# Variants of a minibinder against a DUF86 domain-containing protein

The target is a DUF86 domain-containing protein with the sequence: MFNEVYQYSLETILEHIKVCNKRFSEIKEPSDFIATEYGHILLDAIVTRLQAVGENLKNIFRKHTILEEKYPEIEWNKIIRFRDFISHHYEMLDYEIVFEIGKNHLPKLQTVIEEELKRCSNV

The starting binder has the sequence: NEEDDVELSEEEEAEAQAEIDALYVEAVAKGGPLAKKAMEIYIFSGGDTLRKLLRKIKKLMAAA

Structure prediction before any mutation:
Amino acid sequence: MFNEVYQYSLETILEHIKVCNKRFSEIKEPSDFIATEYGHILLDAIVTRLQAVGENLKNIFRKHTILEEKYPEIEWNKIIRFRDFISHHYEMLDYEIVFEIGKNHLPKLQTVIEEELKRCSNV
Amino acid sequence: NEEDDVELSEEEEAEAQAEIDALYVEAVAKGGPLAKKAMEIYIFSGGDTLRKLLRKIKKLMAAA
Repeated sequence: MFNEVYQYSLETILEHIKVCNKRFSEIKEPSDFIATEYGHILLDAIVTRLQAVGENLKNIFRKHTILEEKYPEIEWNKIIRFRDFISHHYEMLDYEIVFEIGKNHLPKLQTVIEEELKRCSNV
Repeated sequence: NEEDDVELSEEEEAEAQAEIDALYVEAVAKGGPLAKKAMEIYIFSGGDTLRKLLRKIKKLMAAA
């Protein structure tokens, strides 16, 4: 009966993903993250948002297994592990991996979050 | 299934994570592709337990 909390969490995740994508649009190749002070600022901002995505997903999983059951093609434990990796190794984070996540993995997650939000909207 | 009485915030996870963290720092210090490969194993591997990830990263470091 309180699917509003679940929906709010998904909306929050989607907002973070959208901000990440906007910031990624200014990055053409991984080395752009370290070529300038501005690139470094973008990297820090993206990593912060990815950390927030992982934390919000972890909170959902404490209460619900819906995402894991409906979208087994997403490797949800890996997303949580990435958040844990950031909190341990932020300063030594490989910027090429951050680029790969934003380029090749984040779009799949965005699609799934959007699909689940459509389901919540059909109430 | 019974080994799945998992308390994910246990000291065993913390110990495995600490070993992975130390291996990652070592990989960064050695240079080359090791740090990236270790991070890829940790994040993108199909393994779902920290013990499996630690084992894979140990193999990586031993082969280097």

All structures and binding effects described here are computed predictions, not laboratory measurements.

Variant 1. L50A shortens a leucine in helix 3 of the starting binder, the first template, which has no reliable placement on the target and so no assignable contacts. The variant scores below the template. It cannot be placed reliably either, so contacts do not explain the loss.

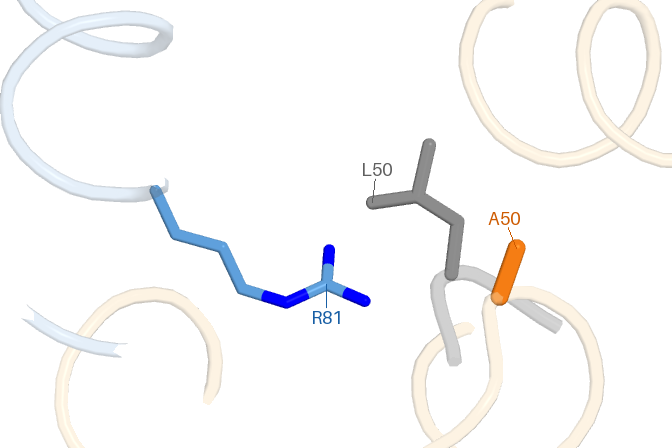
L50A and target Arg81, with the old side chain in gray, the new one in orange and the target in blue. These views use one predicted model apiece and draw its polar contacts as dashes; the text goes by what most predictions agree on, which may be fewer bonds.

Variant 2. Y24E puts an acid in place of a helix 1 tyrosine whose contacts are likewise undefined. The modelled interaction is essentially unchanged, and the mutation is not kept. Glu24 rests against target Phe85, with no apparent net benefit.

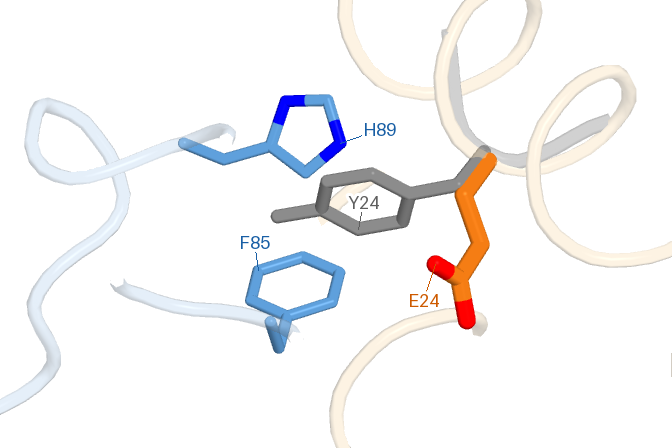
Y24E with target Phe85 and His89, the old binder overlaid on the new pose.

Variant 3. L53T exchanges another helix 3 leucine, also without assignable contacts, for a small polar residue. The modelled interaction gets much stronger, and this variant becomes the template. Thr53 hydrogen-bonds to target Arg81, which a leucine side chain cannot do, and this may help settle the binder in one orientation.

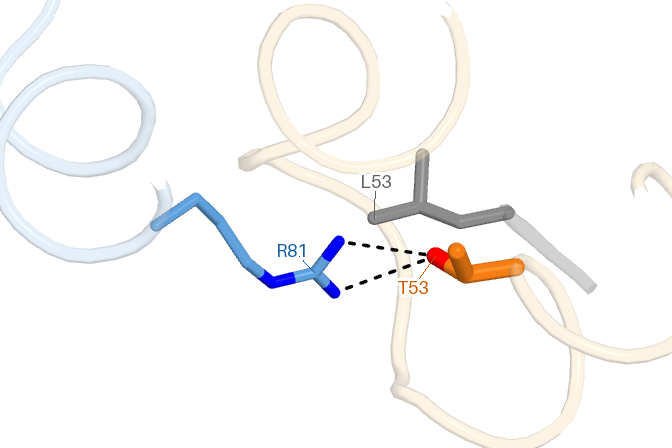
L53T beside target Arg81.

Variant 4. Y42I replaces a helix 2 tyrosine that lies against target Arg81, Asp84 and Phe85 and makes a backbone hydrogen bond to Arg81. The variant scores far below the template. The binder no longer has a dependable placement, suggesting that the tyrosine is an anchor that a short, branched side chain cannot replace.

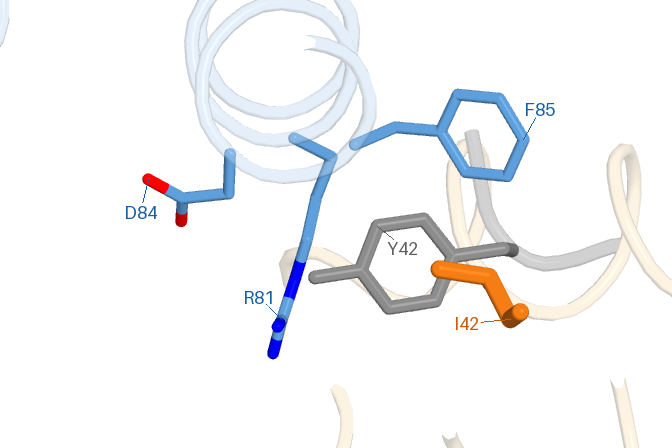
Y42I with target Arg81, Asp84 and Phe85.

Variant 5. G32R adds a long, positive side chain in helix 2, where glycine has no consistent target contact. The result scores above the template, and the mutation is carried forward. Arg32 forms salt bridges with target Asp94 and Glu96 and lies against Tyr95 and Glu96, so the gain probably comes from matching this acidic patch.

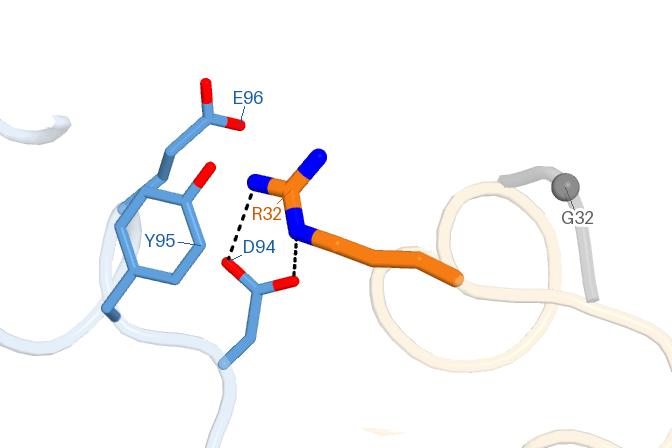
G32R with target Asp94, Tyr95 and Glu96, the old binder overlaid on the new pose.

Variant 6. Y42N substitutes a small amide for the ring that covers target Arg81, Asp84 and Phe85. The modelled interaction gets much weaker. Asn42 keeps the backbone hydrogen bond and the Phe85 contact but seems too small to cover Arg81 and Asp84. New packing elsewhere, on target Met92, Phe85 and Ile97, does not compensate.

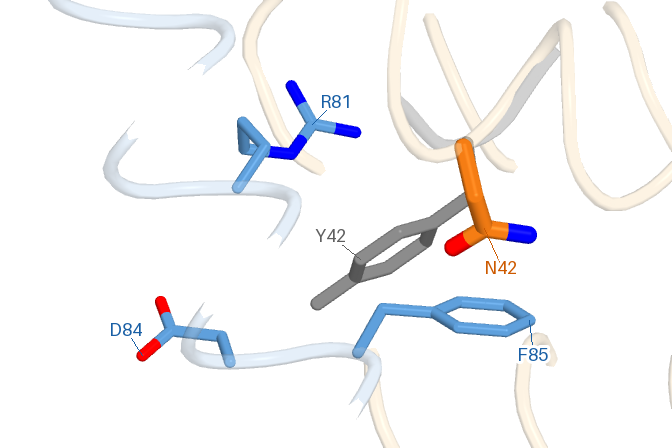
Y42N with target Arg81, Asp84 and Phe85.

Variant 7. D21S+R32K alters binder Asp21 in helix 1, which packs against and hydrogen-bonds to target His88 and His89, and binder Arg32, which pairs with target Asp94 and Glu96. The combination scores far below the template. Ser21 retains only a hydrogen bond to His89, and Lys32 just grazes Asp94 and Tyr95. Binder Lys36 and Met39 also lose target Ile97 and Phe82, respectively. Either mutation could contribute to the drop.

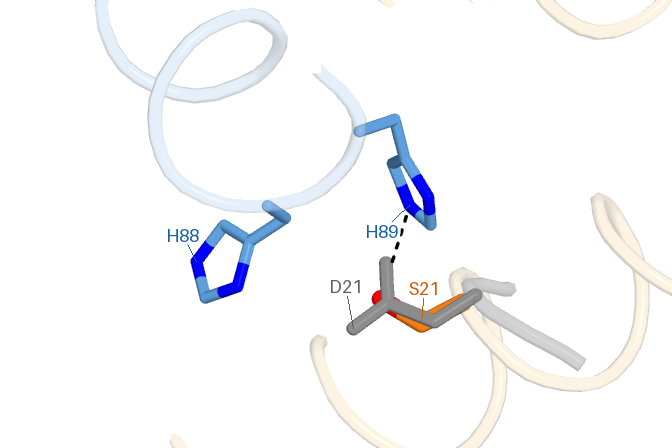
D21S beside target His88 and His89.

Variant 8. Y42Q places a longer amide where the tyrosine meets target Arg81, Asp84 and Phe85. The modelled interaction weakens sharply. Like asparagine, Gln42 keeps only the backbone hydrogen bond and the Phe85 contact, so length apparently cannot stand in for a broad ring. Packing is gained elsewhere, but binder Glu40 also comes close to the like-charged target Glu100.

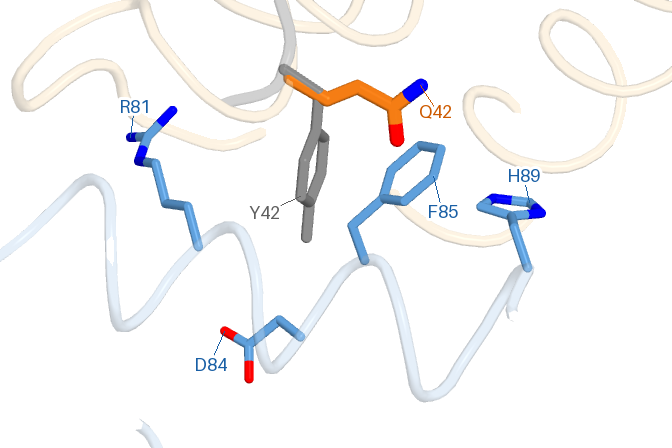
Y42Q with target Arg81, Asp84, Phe85 and His89.

Variant 9. R32K alone changes the arginine that bridges target Asp94 and Glu96, while preserving its charge. This variant scores far below the template. Lys32 makes only marginal contact with Asp94 and Tyr95, suggesting that the patch needs the reach and broad hydrogen-bonding group of arginine. R32K thus suffices for a large loss, which leaves the cost of D21S in variant 7 unresolved.

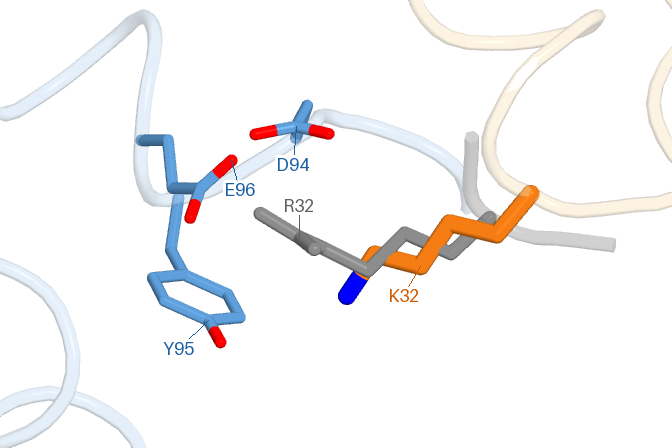
R32K with target Asp94, Tyr95 and Glu96.

Variant 10. Y24H shrinks a ring that, in the current template, sits against target Phe85, His89 and Met92 and hydrogen-bonds to the Met92 backbone. The modelled interaction gets weaker. His24 still touches Phe85 and His89 but does not reach Met92, a likely cause of the loss. Binder Asp21 also loses target His88, and binder Met39 loses target Phe82.

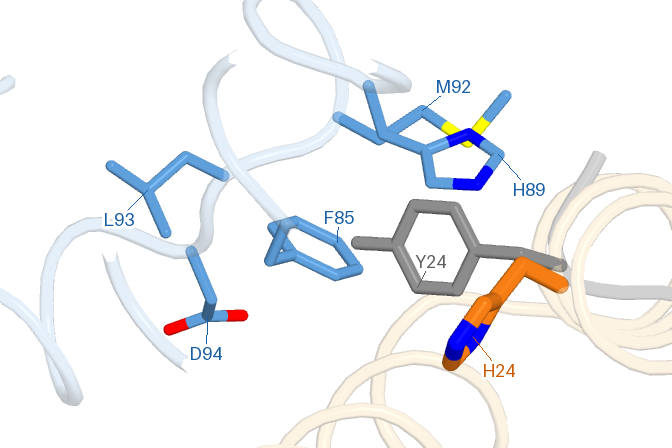
Y24H near target Phe85, His89 and Met92.

Variant 11. Q17M+I43L changes binder Gln17 in helix 1, which rests on target His88, and binder Ile43 in helix 2, which contacts target Lys78 and Phe82. The pair scores below the template. Met17 hardly reaches His88, Leu43 trades Lys78 for Arg81 while keeping Phe82, and binder Tyr42 loses target Asp84. A poorer fit is plausible, but neither mutation can be singled out.

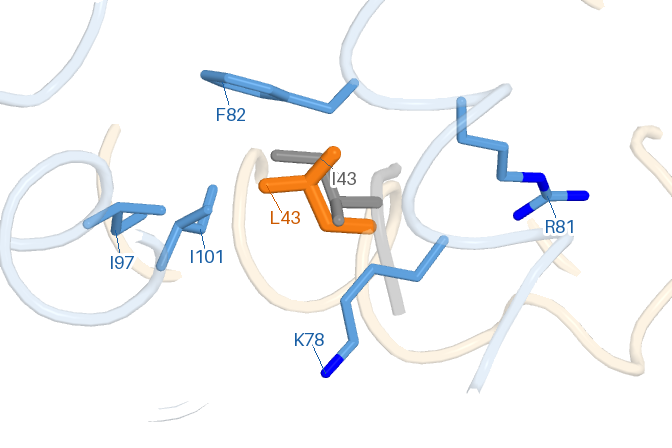
I43L near target Lys78, Arg81 and Phe82.

Variant 12. Y24L puts an aliphatic side chain in place of the tyrosine spanning target Phe85, His89 and Met92. A weaker modelled interaction results. Leu24 touches only Phe85, and binder Gln17 and Asp21 both come away from target His88. Although helix 2 gains contacts, hydrophobicity alone seems insufficient to keep helix 1 seated.

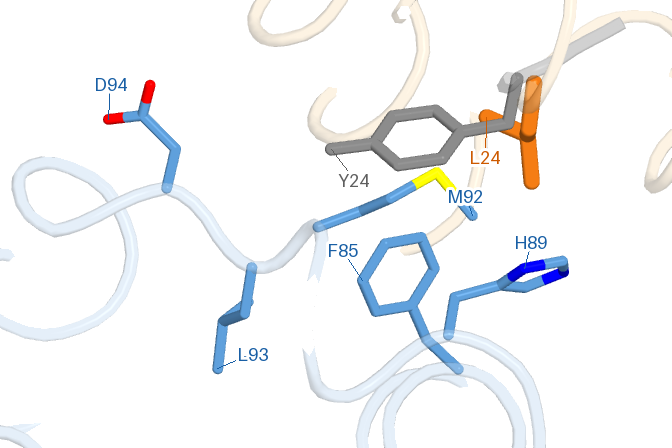
Y24L near target Phe85, His89 and Met92.

Variant 13. I43F enlarges the side chain lying against target Lys78 and Phe82. The variant scores far below the template. Phe43 contacts target Phe82, Phe85 and Ile97, and binder Phe44 gains target Ile97 and Glu100, but binder Gln17 and Asp21 lose target His88. The added bulk may shift the binder at the expense of helix 1.

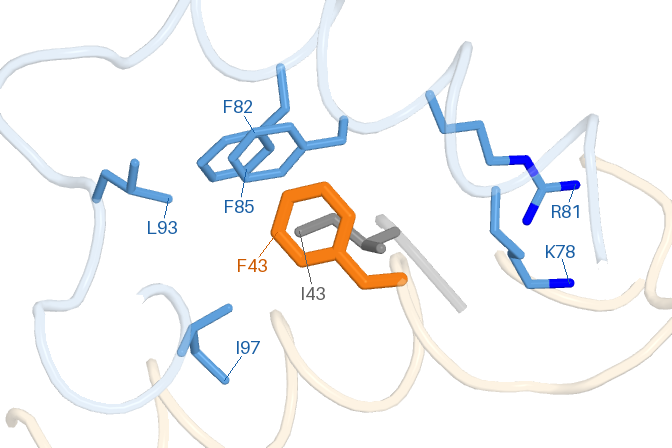
I43F among target Lys78, Phe82, Phe85 and Ile97.

Variant 14. E40K+F44D alters two helix 2 residues: Glu40, which touches target Ile97, and Phe44, which leans on target Lys78. The modelled interaction gets stronger, and both mutations join the template. Lys40 forms a salt bridge with target Glu100, Asp44 adds one with Lys78 while still packing against it, and binder Ser45 gains a hydrogen bond to target Arg81. Better charge matching is the likely reason, though the share of each mutation is unknown.

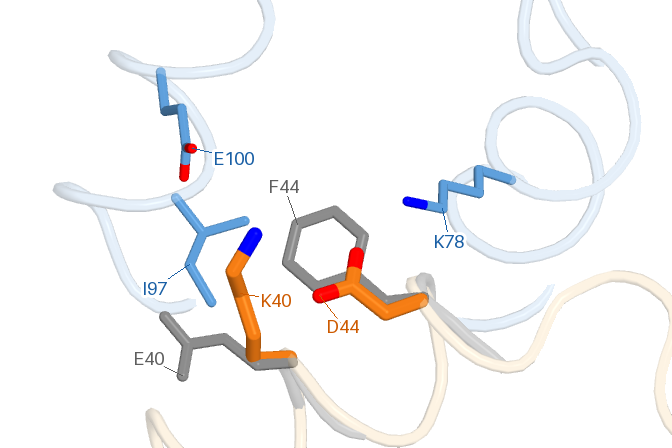
E40K+F44D with target Lys78, Ile97 and Glu100.

Variant 15. Q17Y introduces an aromatic ring where glutamine rests on target His88. It scores below the new template. Tyr17 keeps the His88 contact and adds a hydrogen bond to target Asp84, so the contacts do not account for the decline.

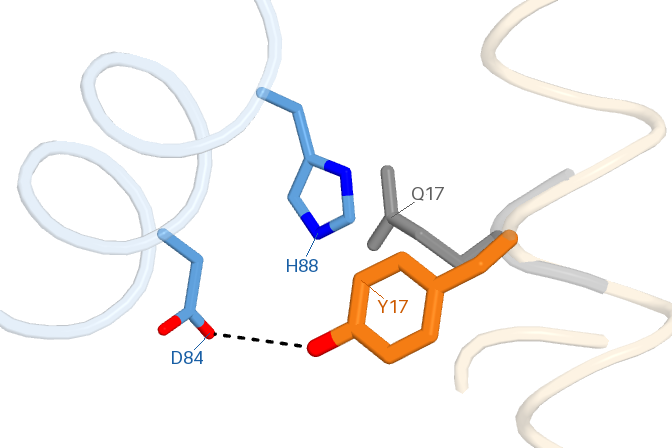
Q17Y with target Asp84 and His88.

Variant 16. Y42E puts a negative charge where the tyrosine covers target Arg81, Asp84 and Phe85. The modelled interaction becomes far weaker. Glu42 touches Arg81 and Phe85 and forms a salt bridge with Arg81, but it loses Asp84 and the backbone hydrogen bond. Binder Ser45 and Asp48 also lose their hydrogen bonds to Arg81, so the new charge pair appears a poor exchange for the ring and the network around it.

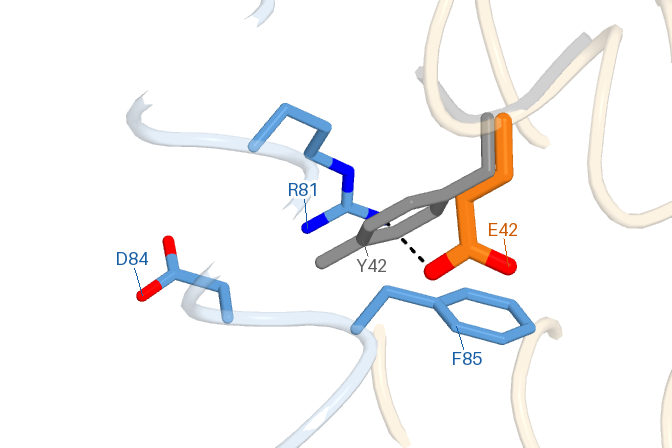
Y42E with target Arg81, Asp84 and Phe85.

Variant 17. Y24Q substitutes a flexible amide for the tyrosine that contacts target Phe85, His89 and Met92. The design scores below the template. Gln24 retains Phe85 and His89 but, like histidine and leucine, misses Met92. This points to the packing and hydrogen bond at Met92 as the advantage of tyrosine once the binder is seated.

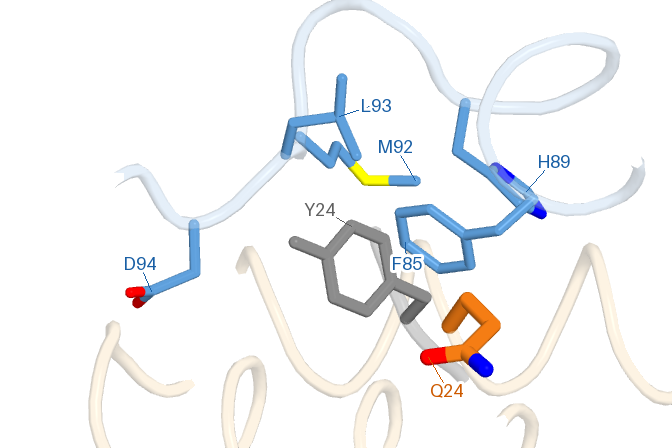
Y24Q near target Phe85, His89 and Met92.

Variant 18. M39F replaces a helix 2 methionine nestled among target Phe82, Phe85, Leu93, Asp94 and Ile97. The modelled interaction weakens. Phe39 keeps Phe82, Phe85 and Ile97 but loses Leu93 and Asp94, while binder Arg32 and Lys36 lose packing around target Glu96. A rigid ring probably follows this surface less well than a flexible chain.

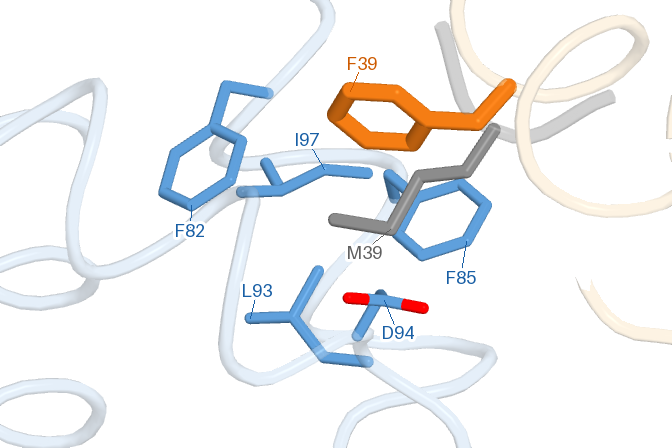
M39F among target Phe82, Phe85, Leu93, Asp94 and Ile97.

The best design overall is variant 14, which carries G32R+E40K+F44D+L53T, scores far above the starting binder and has a confidently predicted interface. Its sequence is: NEEDDVELSEEEEAEAQAEIDALYVEAVAKGRPLAKKAMKIYIDSGGDTLRKTLRKIKKLMAAA

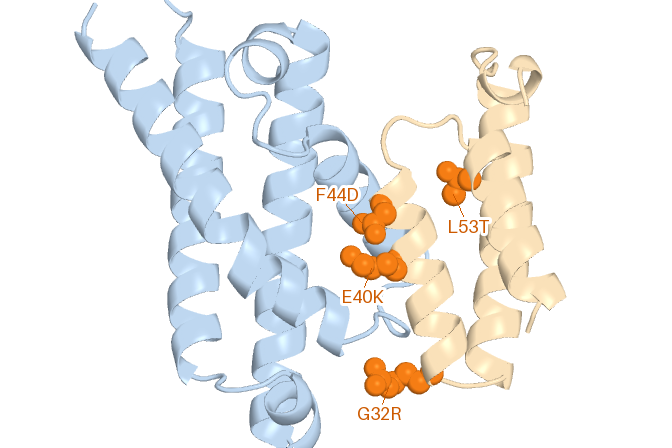
The final complex, with the target in pale blue, the binder in pale orange and side chains that differ from the start as orange spheres.

Against this target, the predictions favor a closely fitted core bordered by matched charges. On binder helix 2, flexible Met39 and compact Ile43 cover the hydrophobic surface around target Phe82, while the ring of binder Tyr42 spans target Arg81, Asp84 and Phe85. Arg81 also attracts hydrogen bonds from the binder's small polar Ser45 and Thr53 and the backbone at Asp48. On helix 1, a tyrosine at position 24 reaches target Met92, and binder Gln17 and Asp21 together engage target His88 and His89.

At the border, the preferred binder residues are Arg32 and Lys36 facing target Asp94 and Glu96, and, tested only together, a base at position 40 facing target Glu100 and an acid at position 44 facing target Lys78. The predictions disfavor smaller replacements for either binder tyrosine in the seated complex, especially Tyr42, as well as lysine at position 32 and aromatic rings at positions 17, 39 and 43, even where these changes add a local contact.